Biochemist: The target is the BLUF domain of photoactivated adenylate cyclase subunit alpha from Euglena gracilis: LITLTYISQAAHPMSRLDLASIQRIAFARNESSNITGSLLYVSGLFVQTLEGPKGAVVSLYLKIRQDKRHKDVVAVFMAPIDERVYGSPLDMT

The starting binder is a nanobody: QLQLVESGGGLVQAGGSMRLSCAASRNSDFIYMGWHRQAPGKQRELVAKIIAGKIHYADSVKGRFTISRDNTKNTVYLQMNSLKVEDTAVYYCAAIALDDVKLYWGQGTQVTVSS

Computed backbone of the complex, before any changes:
């Protein structure tokens, strides 16, 4: 298991509906890949943590970097973990 | 849980200076630290932030306010110079700690600028 946290700049201001759509899609994607985590949107920035098998987390992160809904993606932390902190595929607060 | 406590607010004359402090209840690496404010009858707005080591200011305070942090004390500061009556608001500290990636808010400190 690994954890990976990244920060990115939203490509445009995100509405409540935009965030709901992102949440629904990310939840299903993470669930299918045995990934748990969180997503925050604050002041035009996304902050996301992904927890799961190394291959799945790294593969997903590479796809996330190509998503046109954000830019300037920076991984701020990546480390092996013994157990997950998040209990769901996506905890959005 | 992380607690944030603001201090340093009060009454100040227009043109004056004031420094706000926000102390975190535990030592952590912070990926976001910022100041927001809410004037009476208005929505809470960003004032200044430090995110991934980069600093950003709202246009209304740029050149007058300076955000900084002291990692050894788990404290973020807001130095406010050339204060205007329109800077009157409750100022809130916000932070995201790396270890739980959650947005935390302080209780706020009142800043009142009199003409």
């Amino acid at each position: 298991l690994i954890t990976l946290t990244y920060i990115s700049q939203a490509a445009h201001p995100m509405s409540r509906l935009d965030l709901a759509s992102i949440q629904r899609i990310a939840f299903a994607r993470n669930e299918s890949s045995n990934i748990t985590g969180s997503l925050l949107y604050v002041s035009g920035l996304f902050v996301q943590t992904l927890e799961g098998p190394k291959g799945a987390v790294v593969s997903l992160y590479l796809k996330i970097r190509q998503d046109k809904r954000h830019k300037d993606v920076v991984a701020v932390f990546m480390a092996p973990i013994d157990e997950r902190v998040y209990g769901s595929p996506l905890d959005m607060t | 849980q992380l607690q944030l406590v603001e201090s340093g607010g009060g009454l100040v004359q227009a043109g004056g200076s004031m420094r706000l402090s926000c102390a975190a209840s535990r030592n952590s690496d912070f990926i976001y630290m910022g100041w927001h404010r809410q004037a009476p009858g208005k929505q809470r707005e960003l004032v200044a932030k430090i995110i991934a080591g980069k600093i950003h200011y709202a246009d209304s305070v740029k050149g007058r306010f300076t955000i900084s942090r002291d990692n050894t004390k788990n404290t973020v500061y807001l130095q406010m110079n050339s204060l205007k009556v329109e800077d009157t608001a409750v100022y809130y500290c916000a932070a995201i700690a790396l270890d739980d990636v959650k947005l935390y808010w302080g209780q706020g400190t009142q800043v009142t600028v009199s003409s």

What does the site look like?

Structural biologist: It lies mostly on the target's strands, where hydrophobic I7, L40, V42, L45, V47, V74, V76 and F77 mix with polar T5, Q9, S38 and T49. Target loops add S43, D72, Y86 and T93. Numbering runs sequentially along each chain, not by an antibody scheme. All structures and outcomes here are computed, not measured.

Biochemist: Does the nanobody hold the target more tightly with V101L, in CDR3?

Structural biologist: Seemingly not; its predicted grip stays just as poor. Leucine adds a little hydrophobic bulk, but neither design can be placed reliably on the target, so there are no contacts to compare. The start remains the running best.

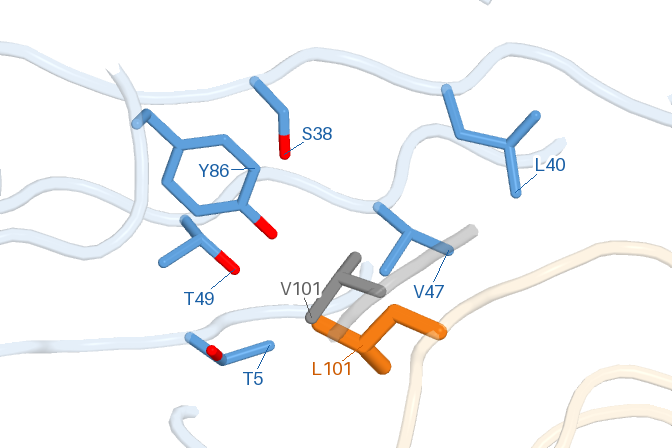
Binder mutation V101L, old side chain gray and new orange, with target residues including L40, V47 and T49 in blue. These views use one predicted model apiece and draw its polar contacts as dashes; the discussion ignores those that don't recur across predictions.

Biochemist: Judge D29R, H56T and V101Q together, one in each CDR: does binding drop?

Structural biologist: No, predicted binding climbs sharply, and this becomes the running best. A defined pose emerges, with R29 hydrogen-bonding to the backbone of target V76. Q101 rests against target V47 and hydrogen-bonds to target T49, while T56 makes no lasting contact. Glutamine's methylenes and amide plausibly suit that mixed surface, but no single mutation can take the credit.

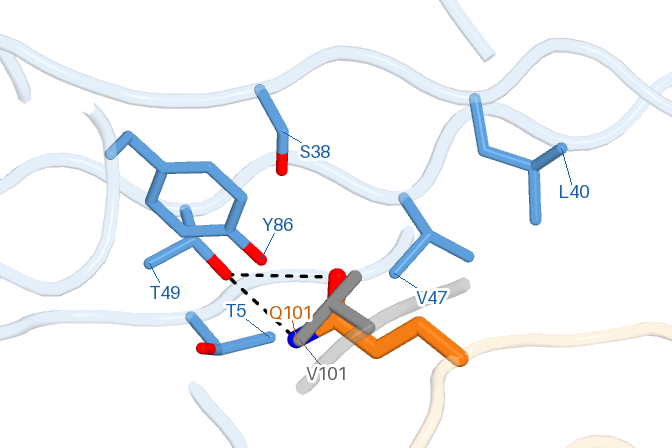
Binder mutation V101Q with target S38, V47 and T49.

Biochemist: Is K49H, in CDR2, harmful or helpful?

Structural biologist: Very harmful, by prediction. K49 hydrogen-bonds to target Q9, and with histidine the binder loses its defined placement. The shorter, stiffer side chain probably cannot reach as lysine does.

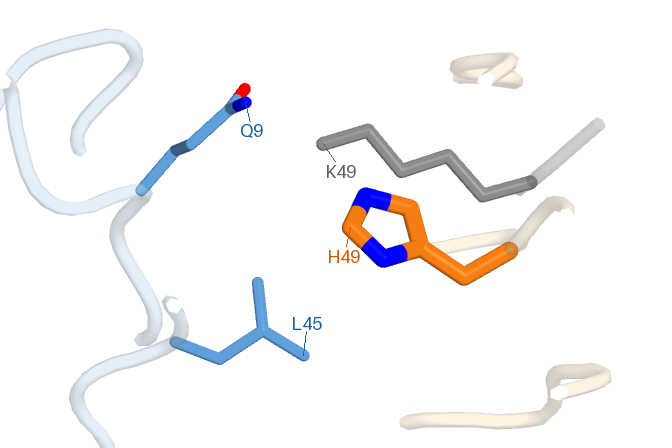
Binder mutation K49H with target Q9 and L45.

Biochemist: Do I51S in CDR2, with I96Y and L103F in CDR3, make the association less stable?

Structural biologist: Yes, the modelled association is far less stable. In the running best, I51 sits against target I7, L103 against target V42, and I96 grazes target V42, L45 and V47. The new design has no dependable pose. Serine gives up hydrophobic surface and the aromatic rings may crowd the interface, though these effects cannot be separated.

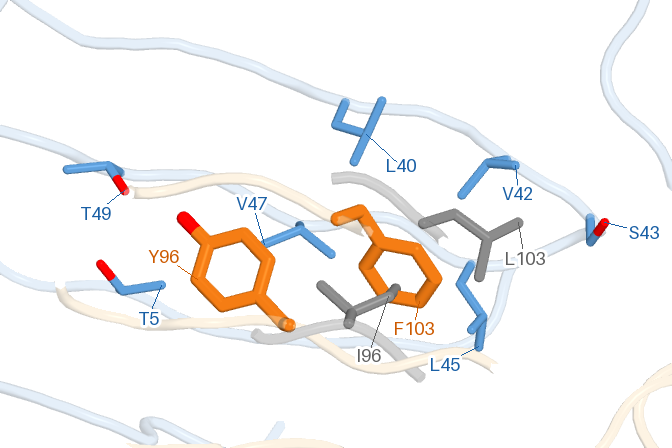
Binder mutations L103F and I96Y with target V42, L45 and V47.

Biochemist: Does the design with K49E, K54R and I96V hold on more tightly?

Structural biologist: Seemingly not; its predicted grip loosens greatly, and its position becomes uncertain. Besides the bond from K49 to target Q9, CDR2 in the running best has a salt bridge from K54 to target D72. Arginine keeps that charge and valine only trims a light contact, so the shorter, oppositely charged E49 is my suspect, though unproven.

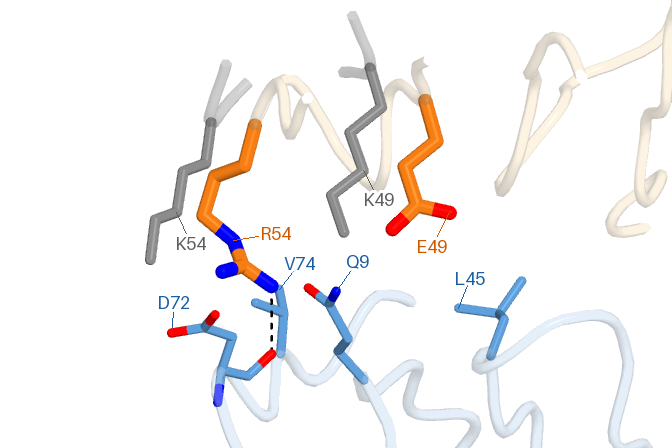
Binder mutations K54R and K49E with target Q9 and D72.

Biochemist: Judge R29W, K54H and Q101T: does binding drop?

Structural biologist: Yes, computed binding drops steeply, leaving no clear pose. The original residues make polar links to the target's V76 backbone, D72 and T49, respectively. Tryptophan is bulky, histidine mostly uncharged and threonine short, so any of those links could suffer.

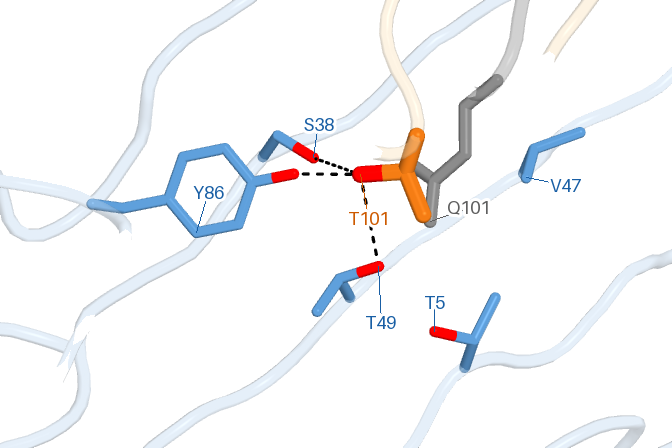
Binder mutation Q101T with target S38, V47 and T49.

Biochemist: Is Y32I, in CDR1, harmful or helpful?

Structural biologist: Harmful, and severely so in the prediction. Y32 lies against target L45, whereas the isoleucine design finds no convincing placement. Hydrophobicity alone seems insufficient; the broad ring may cover that leucine in a way a branched chain cannot.

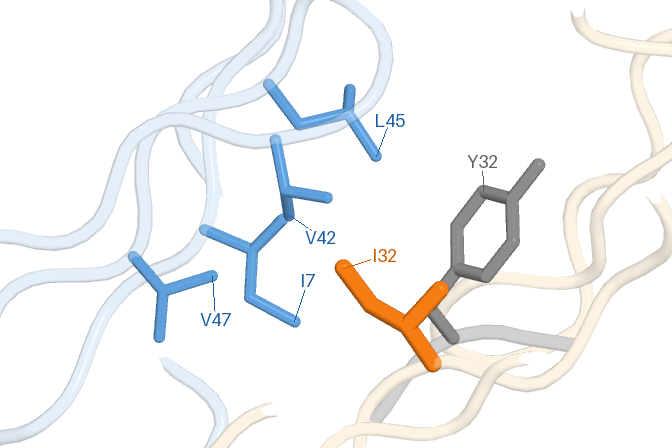
Binder mutation Y32I with target I7, V42, L45 and V47.

Biochemist: Do R29V and I31V in CDR1, with A52Y in CDR2, destabilize the association?

Structural biologist: Yes, it is predicted to be less stable. Beforehand, R29 bonds to the target's V76 backbone, I31 nestles against target V47 and V76, and A52 skims target V74 and V76. Afterwards the pose is unresolved. The valines may fall short, or tyrosine may not fit where alanine does.

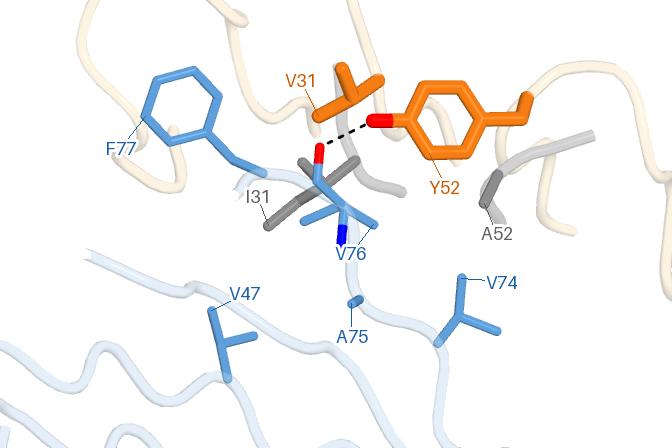
Binder mutations A52Y and I31V with target V47, V74 and V76.

Biochemist: Does L103S give a tighter hold?

Structural biologist: Seemingly not; the modelled grip stays similar. Serine meets target V42 as leucine does, and binder I96 now settles against target V47. Either a large side chain is unnecessary here or that added packing compensates. The running best keeps L103.

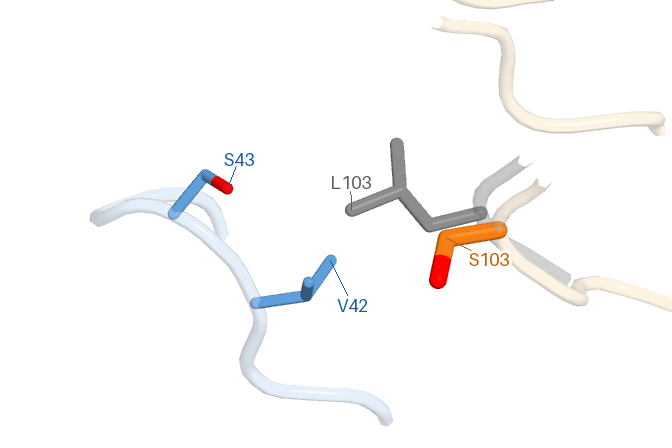
Binder mutation L103S with target V42 and S43.

Biochemist: Judge R29F, I51S and Q101T: does binding fall?

Structural biologist: Yes, predicted binding falls a long way, and no trustworthy pose remains. The mutations replace the residues that bond to the target's V76 backbone and T49, and the one covering target I7. I51S and Q101T each recur in a much poorer design, but always in company, so neither can be blamed alone.

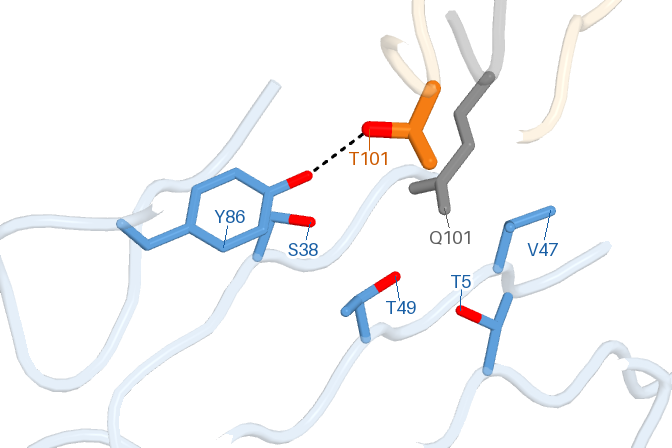
Binder mutation Q101T with target T5, V47, T49 and Y86.

Biochemist: Is Q101P harmful or helpful?

Structural biologist: Harmful, the prediction suggests. Glutamine's packing on target V47 and bond to target T49 give way to glancing contacts with target L40 and V47. Binder I51 gains contact with target Q9, apparently not enough to compensate. Proline is short, has no polar tip and may also constrain CDR3.

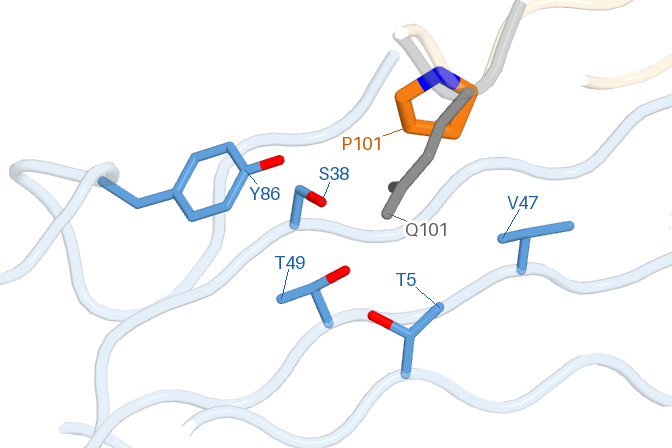
Binder mutation Q101P with target S38, V47 and T49.

Biochemist: Does Q101K make the association less stable?

Structural biologist: No, computed stability is about the same. Lysine loses the hydrogen bond but brushes target T5, L40, V47, T49 and Y86. That bond therefore looks dispensable, and a long, flexible chain with a polar end may be what matters. The running best keeps Q101.

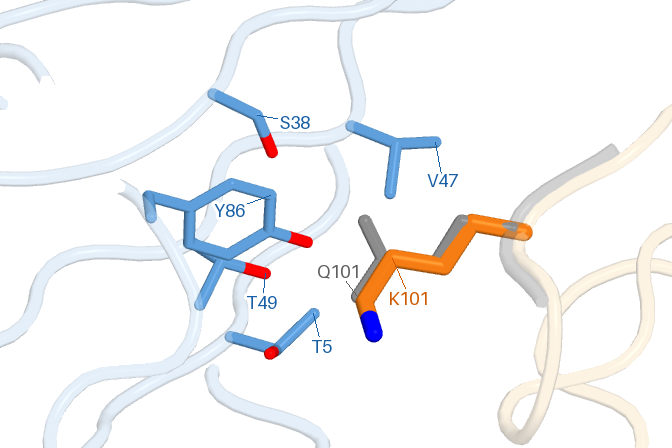
Binder mutation Q101K with target T5, V47, T49 and Y86.

Biochemist: Does F30L in CDR1, with D100L and K102R in CDR3, tighten the hold?

Structural biologist: Seemingly yes; the predicted grip is far tighter, and this becomes the running best. None of the old residues touches the target consistently. Nor do L30 and L100, and R102 only grazes target L40. These contacts don't explain the gain, which belongs to the mutations as a group.

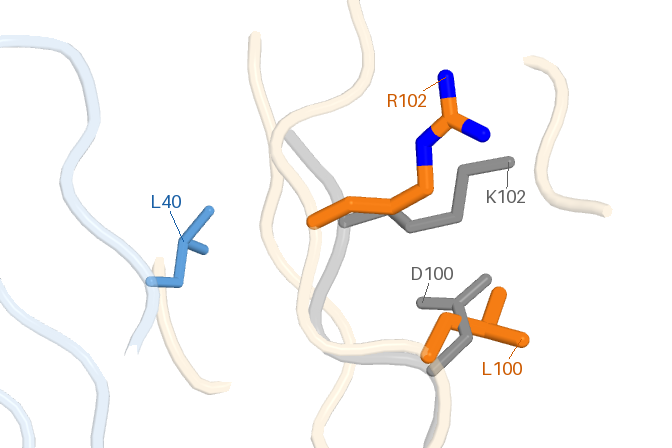
Binder mutations K102R and D100L with target L40.

Biochemist: Judge M33V, in CDR1: does binding drop?

Structural biologist: No, predicted binding climbs slightly, and the mutation joins the running best. Neither methionine nor valine keeps contact with the target, so any effect is presumably indirect.

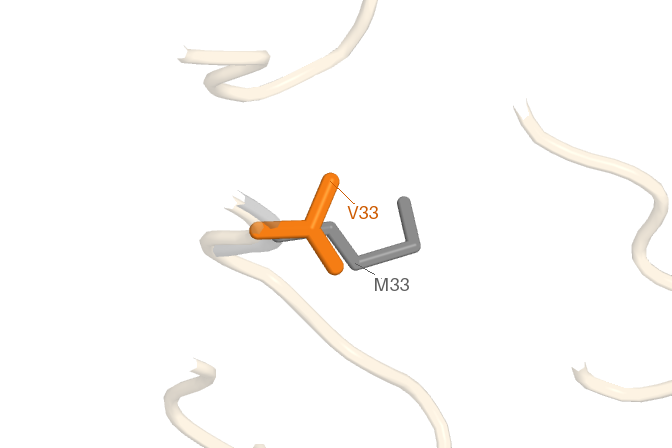
Binder mutation M33V, with no target residue near enough to draw.

Biochemist: Which design is best overall?

Structural biologist: The one carrying D29R, F30L, M33V, H56T, D100L, V101Q and K102R: QLQLVESGGGLVQAGGSMRLSCAASRNSRLIYVGWHRQAPGKQRELVAKIIAGKITYADSVKGRFTISRDNTKNTVYLQMNSLKVEDTAVYYCAAIALDLQRLYWGQGTQVTVSS

It is predicted to bind far better than the start, although confidence in its interface is only moderate.

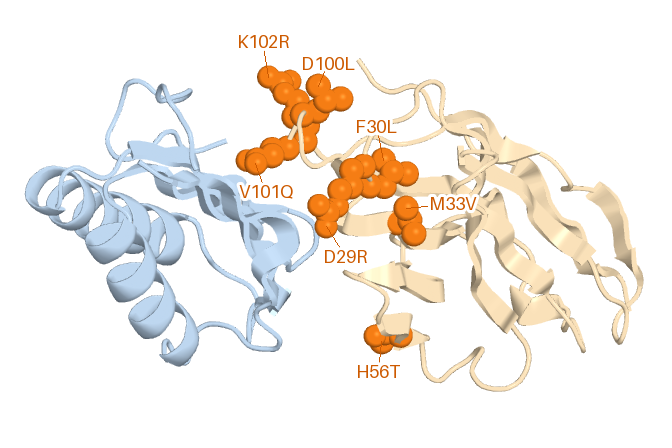
The whole final complex, target pale blue and binder pale orange, with side chains that differ from the start as orange spheres.

Biochemist: So what does this target want from a binder?

Structural biologist: The predictions favor hydrophobic cover for its strands, supported by long polar side chains. For cover, binder I31 lies on target V47 and V76, Y32 on target L45, I51 on target I7 and Q9, and small A52 on target V74. From CDR3, L98 meets target T5 and F77, and L103 meets target V42, where serine serves about as well.

For polar links, binder R29 reaches the target's V76 backbone, K49 bonds to target Q9, and K54 pairs with target D72. Q101 bonds to target S38 and T49 while resting on target V47; lysine is tolerated there in an earlier design. The predictions also favor binder L30, L100 and R102 as a set, and V33 slightly, despite little direct contact.

They argue most directly against histidine at binder position 49, isoleucine in place of the ring at 32, and proline at 101. Serine at 51, threonine at 101, aromatics at 52 or 96, and replacing R29 or K54 also look unfavorable, but that evidence comes only from combined mutations.